# Reading a nanobody interface on a DUF4325 protein

A leucine on one of the target's helices lies at the heart of this site, with the nanobody's CDR2 loop gathered around it. The target is a DUF4325 domain-containing protein from Enterobacterales, and the sequence shown may be just one domain of it.

Target sequence: MSNVNIKLPRGDLASRRLAIPRRYQIEEAINGSNTVFLDLSEVESISESYADELFGVLTVKYGHEAVLQKVKISGAPKSVVKNIAIVIQRRKNEMLKKSVSVGSSFSYLATC

Starting nanobody (VHH): EVQLVESGGGLVQAGGSLRLSCVASGITIENAIMAWYRQPPGNERDWVATIIYSLTAYADSVKGRFTVSRDNAKNTLYLQMNSLEPEDTATYYCWDRTRQIWGQGTLVTVSS

Predicted starting complex, target first:
């Protein structure tokens, strides 16, 4: 297991489209059983759409515990931390509702 | 000056409980991404739990037995450890992931 270091761009992160390549970088590291150090020290703000693409989609794919374990966020301003927590919490709750409603008898059980 | 000081470690028999505290000074933990890690003797630090606002996540090895929480008025992070096992023996560290600051650690020894 090794560490992967990714630094997000300076300023206001607003475009979901621009988050996609960063999300793929993180996915590759997670799939390789690496810890990702994600440096947000130059980020001033993050939109809901960028945060959801980067962290929300990861939460759907891997679960919130794997994301919080393997993606180590540093340097983020408090407003950015709050927005990240909001999108992860939202996606976690959506997955919990779906799991309870469907009963988890389909493909998810087969992949365990 | 920013400091994280852990306490509450000690010797406990298997099946017992301990509550660890991490008192922060110079920072406000309410807005921070805080975590607990542990380092078993002769091994690397392993992730135990993370808390970000109301969102919590746990390592599989401790889920259901450990609970992370914080008291914002006391600026203190807690780790409640129940049903302790000998493999929980480690030095436990609190971590401010946002500012990348470690505490000094508190030793927990679980005897059979």
């Amino acid at each position: 297991m090794s560490n992967v270091n990714i630094k997000l761009p300076r300023g206001d992160l607003a475009s979901r489209r621009l988050a996609i390549p960063r999300r793929y970088q993180i996915e590759e590291a997670i799939n390789g059983s690496n810890t990702v150090f994600l440096d947000l020290s130059e980020v001033e703000s993050i939109s809901e759409s960028y945060a959801d693409e980067l962290f929300g989609v990861l939460t759907v794919k891997y679960g919130h515990e794997a994301v919080l374990q393997k993606v180590k966020i540093s340097g983020a301003p408090k407003s950015v931390v709050k927005n990240i927590a909001i999108v992860i919490q939202r996606r976690k709750n959506e997955m919990l509702k779906k799991s309870v409603s469907v009963g988890s008898s389909f493909s998810y059980l087969a992949t365990c | 000056e920013v400091q994280l000081v852990e306490s509450g470690g000690g010797l406990v028999q298997a099946g017992g409980s301990l509550r660890l505290s991490c008192v922060a000074s110079g920072i406000t933990i309410e807005n921070a991404i805080m975590a607990w890690y542990r380092q078993p003797p002769g091994n690397e630090r392993d992730w135990v739990a993370t808390i970000i606002y109301s969102l919590t996540a746990y390592a599989d090895s401790v889920k259901g037995r450990f609970t992370v929480s914080r008291d914002n008025a006391k600026n203190t992070l807690y780790l409640q450890m129940n049903s302790l096992e000998p493999e929980d023996t480690a030095t436990y560290y609190c971590w401010d992931r946002t500012r990348q600051i470690w505490g000094q650690g508190t030793l927990v020894t679980v005897s059979s």

Every structure and binding outcome here is computed, and none comes from experiment. Numbering runs sequentially along each chain, without an antibody scheme.

The leucine is target L68. Nearby are the helical residues E65, V81 and A85, and a strand running from V71 to S74 into a loop. Each mutant is made from the best design so far, called the reference, and compared with it.

## N31D

N31D, in the binder's CDR1, leaves predicted binding about the same. Asparagine rests against target K78, and aspartate keeps that contact while adding a salt bridge. Elsewhere, binder T50 loses touch with target L68. Water competes for exposed charges, which may explain why the new pair earns so little. The reference is unchanged.

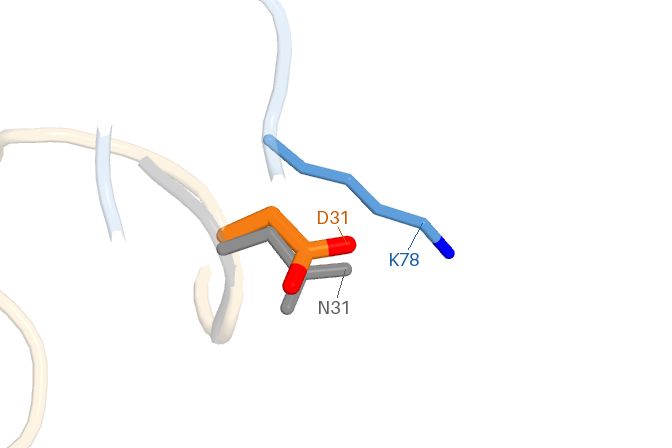
N31D beside target K78, with the old side chain gray, the new one orange and target residues blue. Dashes in these pictures mark polar contacts in a single prediction; only those that persist from model to model count as bonds in the text.

## Y58W

With Y58W in CDR2, the nanobody is far less likely to bind, by the model. The tyrosine only grazes target E65, yet the mutant has no reliable docked structure. So faint a contact does not explain the loss, though the larger indole may be hard to accommodate. Y58 stays.

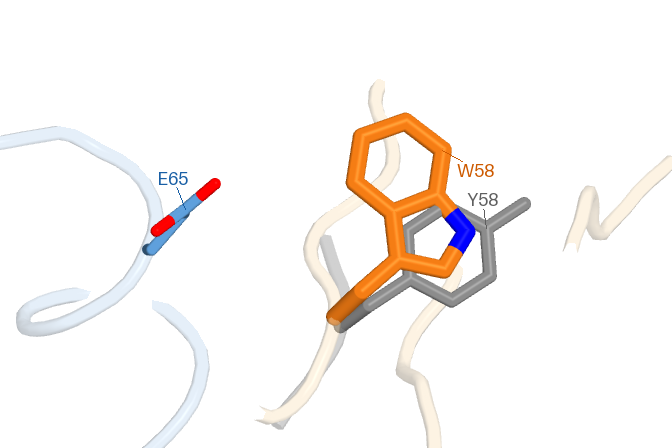
Y58W near target E65.

## I33L

The CDR1 mutation I33L is predicted to impair binding severely. Isoleucine lies against target I73 and V81, bridging strand and helix, while the leucine mutant cannot be placed with confidence. The two side chains are equally large and both hydrophobic but branch at different carbons, so shape is the likely issue. I33 is retained.

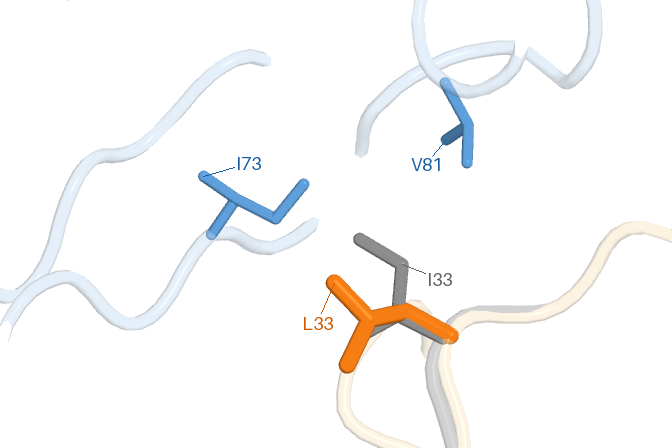
I33L with target I73 and V81.

## L55D

L55D, in CDR2, ranks much lower than the reference. Leucine nestles among target H64, L68 and I88, and with aspartate the model settles on no convincing complex. Burying a carboxylate on this largely nonpolar surface would strip away its water with little in return. The mutation is dropped.

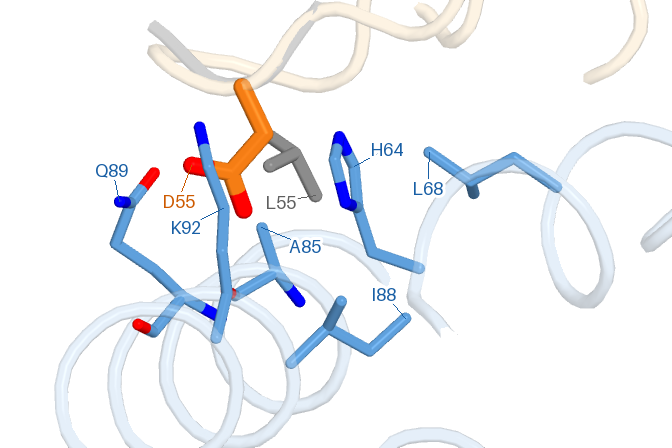
L55D laid onto the reference pose, among target H64, L68, A85, I88, Q89 and K92.

## T98N

T98N, in CDR3, is predicted to improve binding. Threonine only brushes target I73, S74 and G75. Asparagine fits against S74, G75 and A76 and hydrogen-bonds to the backbone of G75 and A76, while its own main chain pairs with that of G75. Binder Y53 also gains contact with target A85, and T50 leaves L68.

A glycine-containing loop leaves its backbone accessible, and the asparagine amide seems well placed to use it. This mutant becomes the reference.

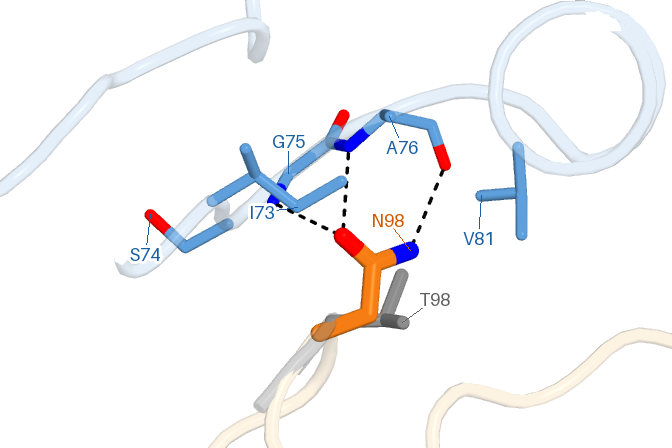
T98N with target I73, S74, G75, A76 and V81.

## S54E

The CDR2 mutant S54E ranks level with the new reference. Serine has only a glancing contact with target Q89, and so does glutamate. The added length and charge apparently find no partner, and S54 remains.

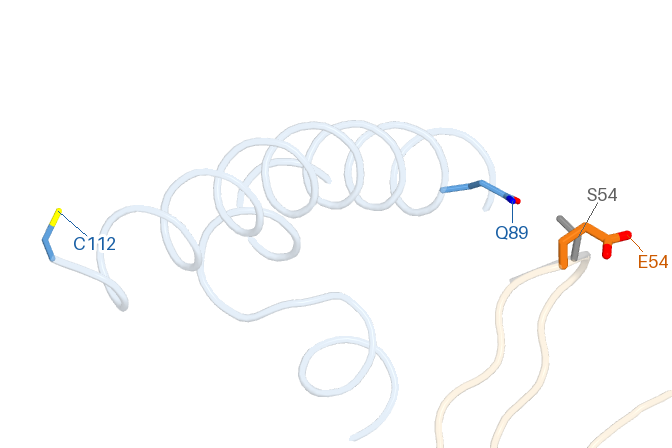
S54E with target Q89 and C112.

## L55R

L55R is expected to be a much weaker binder. In this reference, the CDR2 leucine touches target H64, L68, I88 and Q89, whereas arginine yields no trustworthy pose. Since both charges fare badly here, the trouble probably lies in losing a fitted hydrophobic group more than in the sign of the charge. Leucine is kept.

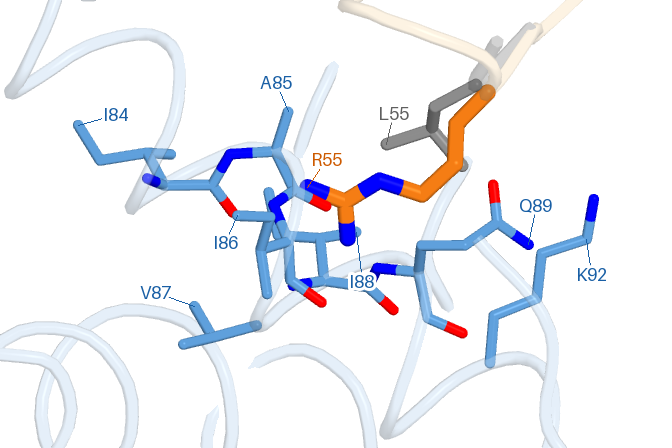
L55R laid onto the reference pose, with target residues including A85, I88, Q89 and K92.

## Y58F

Y58F makes no appreciable difference to predicted binding. The CDR2 tyrosine now has a backbone hydrogen bond with target E65, while phenylalanine hardly reaches that residue. Neither the bond nor the hydroxyl appears to count for much. The reference stands.

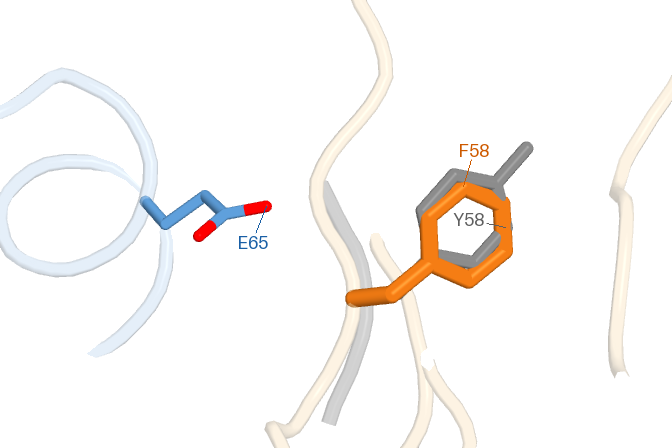
Y58F near target E65.

## L55F

For L55F, the model makes binding much less likely. Leucine's contacts with target H64, L68, I88 and Q89 give way to an uncertain placement of the whole nanobody. Phenylalanine is nonpolar too, so hydrophobicity alone seems insufficient: a broad, rigid ring may not fit where a branched aliphatic chain does. L55 stays.

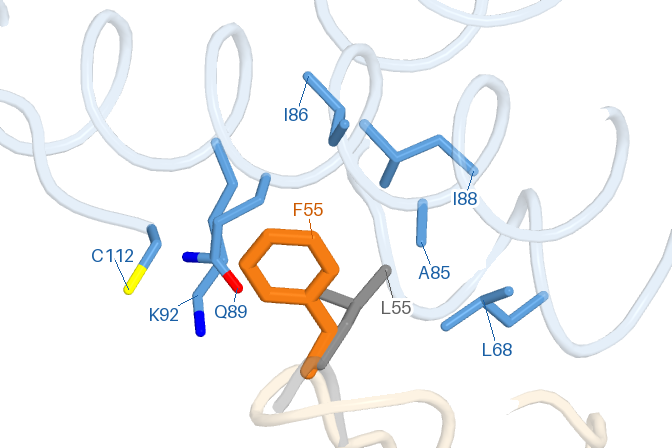
L55F laid onto the reference pose, with target residues including L68, A85, I88 and Q89.

## N31Y

N31Y is expected to bind about as well as the reference. Like asparagine, tyrosine at this CDR1 position leans on target K78, although binder I52 loses contact with target L68. Amide, acid and aromatic ring all perform alike, suggesting a permissive spot at the rim. The mutation is not carried forward.

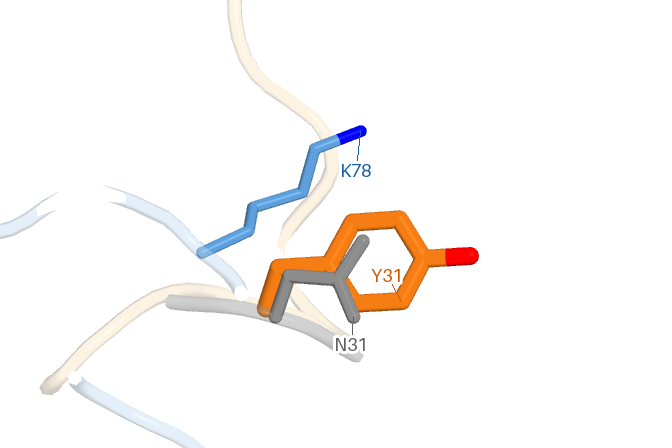
N31Y beside target K78.

## I33Y

I33Y ranks neither higher nor lower. Isoleucine touches target I73 and V81; tyrosine keeps I73, trades V81 for L68 and hydrogen-bonds to the backbone of V71. Meanwhile, binder N31 parts from target K78, and binder I52 from L68.

The gains and losses may cancel. Tyrosine is bulkier than the poorly tolerated leucine, so size alone cannot be the rule, although leucine was tried before T98N. Isoleucine remains.

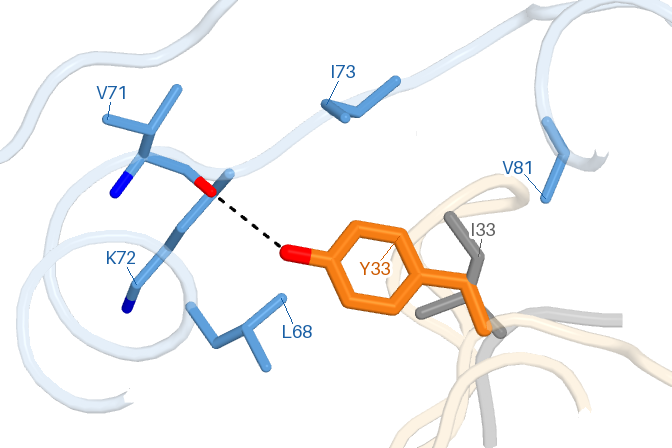
I33Y among target L68, V71, K72, I73 and V81.

## I52F

A large drop in predicted binding follows I52F in CDR2. Isoleucine sits on the hydrophobic patch formed by target L68, V81 and A85, and the phenylalanine mutant finds no dependable orientation. The ring plausibly crowds a surface that is already closely filled. I52 is kept.

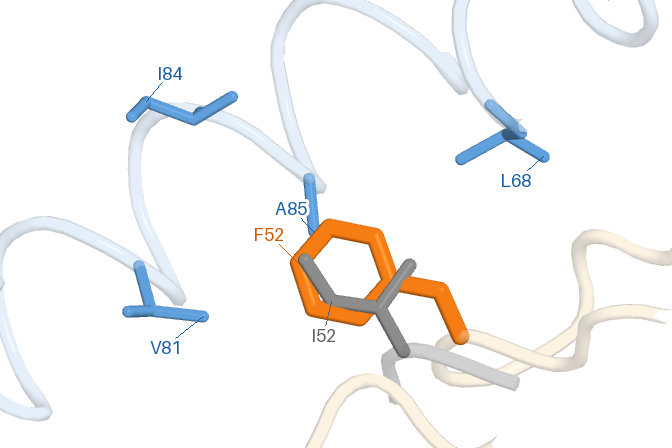
I52F with target L68, V81, I84 and A85.

## R97Q

The CDR3 mutant R97Q is expected to be a much stronger binder. Arginine lies against target K72, putting positive side chains together. Glutamine preserves the contact without the charge and adds a hydrogen bond to the backbone of target I73. Binder W95 also comes to rest on K72, and binder L55 on target A85.

Relief of repulsion, the new bond and closer packing could all contribute, and this mutant cannot separate them. It becomes the reference, carrying R97Q/T98N.

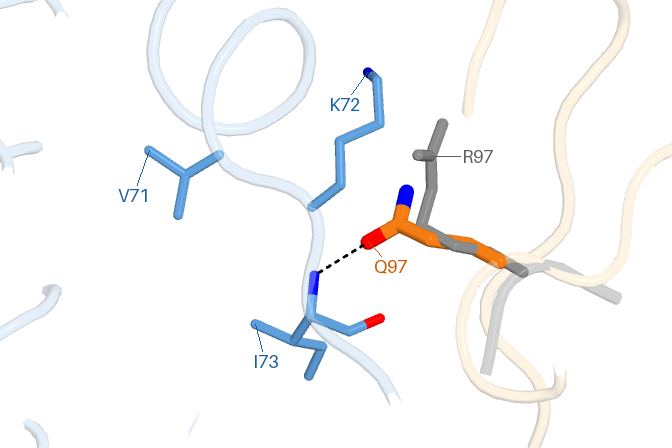
R97Q with target V71, K72 and I73.

## N31D with R97Q/T98N

On this background, N31D again has no clear effect on predicted binding. Aspartate keeps asparagine's contact with target K78 and forms the salt bridge, this time with no loss elsewhere. That suggests the bridge itself is worth little, and N31 stays.

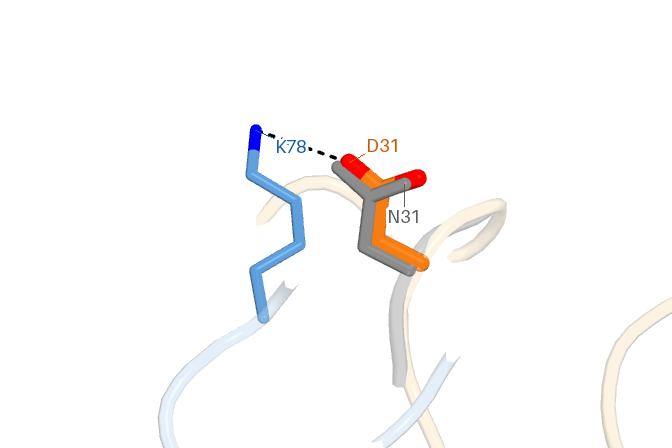
N31D beside target K78 in the R97Q/T98N background.

## T56S

By the model, T56S is about as likely to bind as the reference. Both residues at this CDR2 position make a backbone hydrogen bond with target H64, so threonine's extra methyl group seems dispensable. The reference is unchanged.

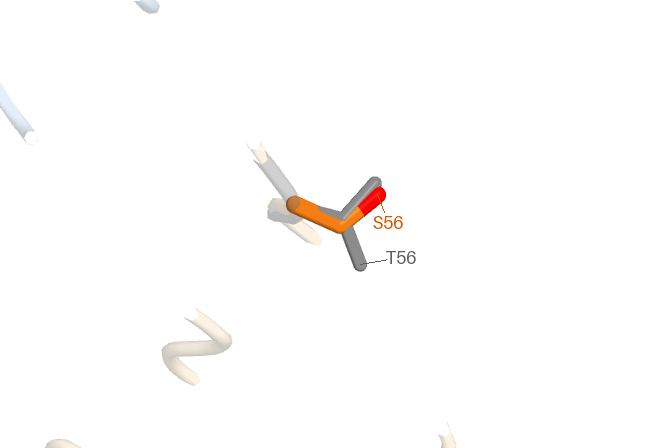
T56S, with no target residue close enough to be drawn.

## Y58N

Y58N holds roughly the same rank as the reference. Tyrosine's backbone hydrogen bond with target E65 fades to a marginal contact with asparagine. Even the ring thus appears optional, and the earlier tryptophan result may reflect excess bulk or the different background. Y58 is retained.

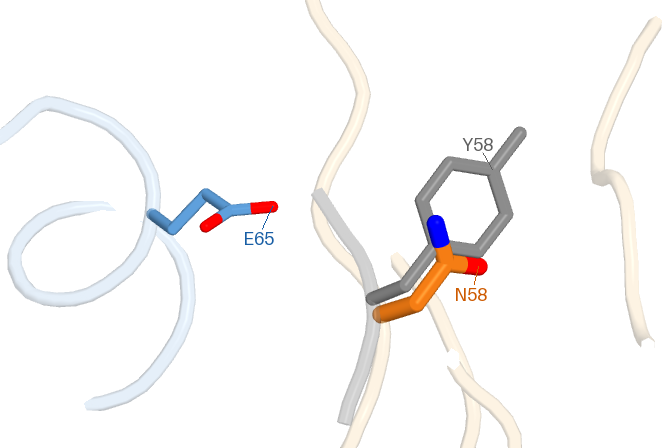
Y58N near target E65.

## The resulting design

The best design overall is R97Q/T98N. It ranks far higher than the starting nanobody, and its interface is predicted with confidence.

Final sequence: EVQLVESGGGLVQAGGSLRLSCVASGITIENAIMAWYRQPPGNERDWVATIIYSLTAYADSVKGRFTVSRDNAKNTLYLQMNSLEPEDTATYYCWDQNRQIWGQGTLVTVSS

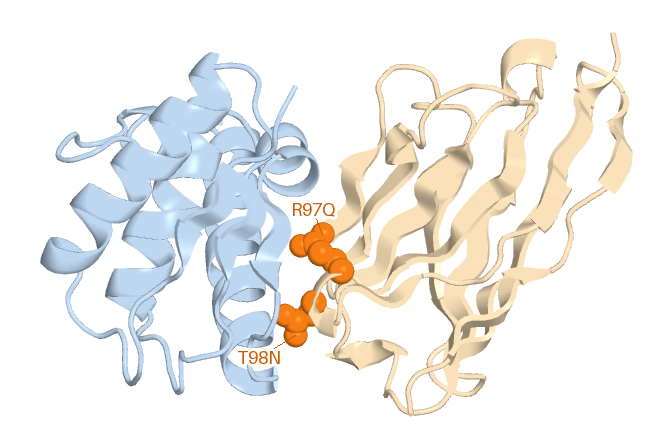
The whole final complex, with the target pale blue, the binder pale orange and the side chains changed from the start as orange spheres.

## What this target wants from a binder

On the hydrophobic face formed by target L68, I73, V81, A85 and I88, the predictions favor closely fitted aliphatic side chains: binder I33, I52 and L55. Avoid charge at 55, phenylalanine at 52 or 55, and leucine at 33. Tyrosine at 33 is tolerated without benefit.

Along the strand and loop from target K72 to A76, they favor neutral amides that hydrogen-bond to the backbone. Binder Q97 and N98 supply these, and they account for the predicted improvement. A positive charge at 97, beside target K72, is best avoided.

Binder positions 31, 54, 56 and 58 look more forgiving, apart from tryptophan at 58, and a salt bridge to target K78 brings no computed advantage. The model prefers a binder that preserves the hydrophobic fit and pairs uncharged polar groups with the target's exposed backbone.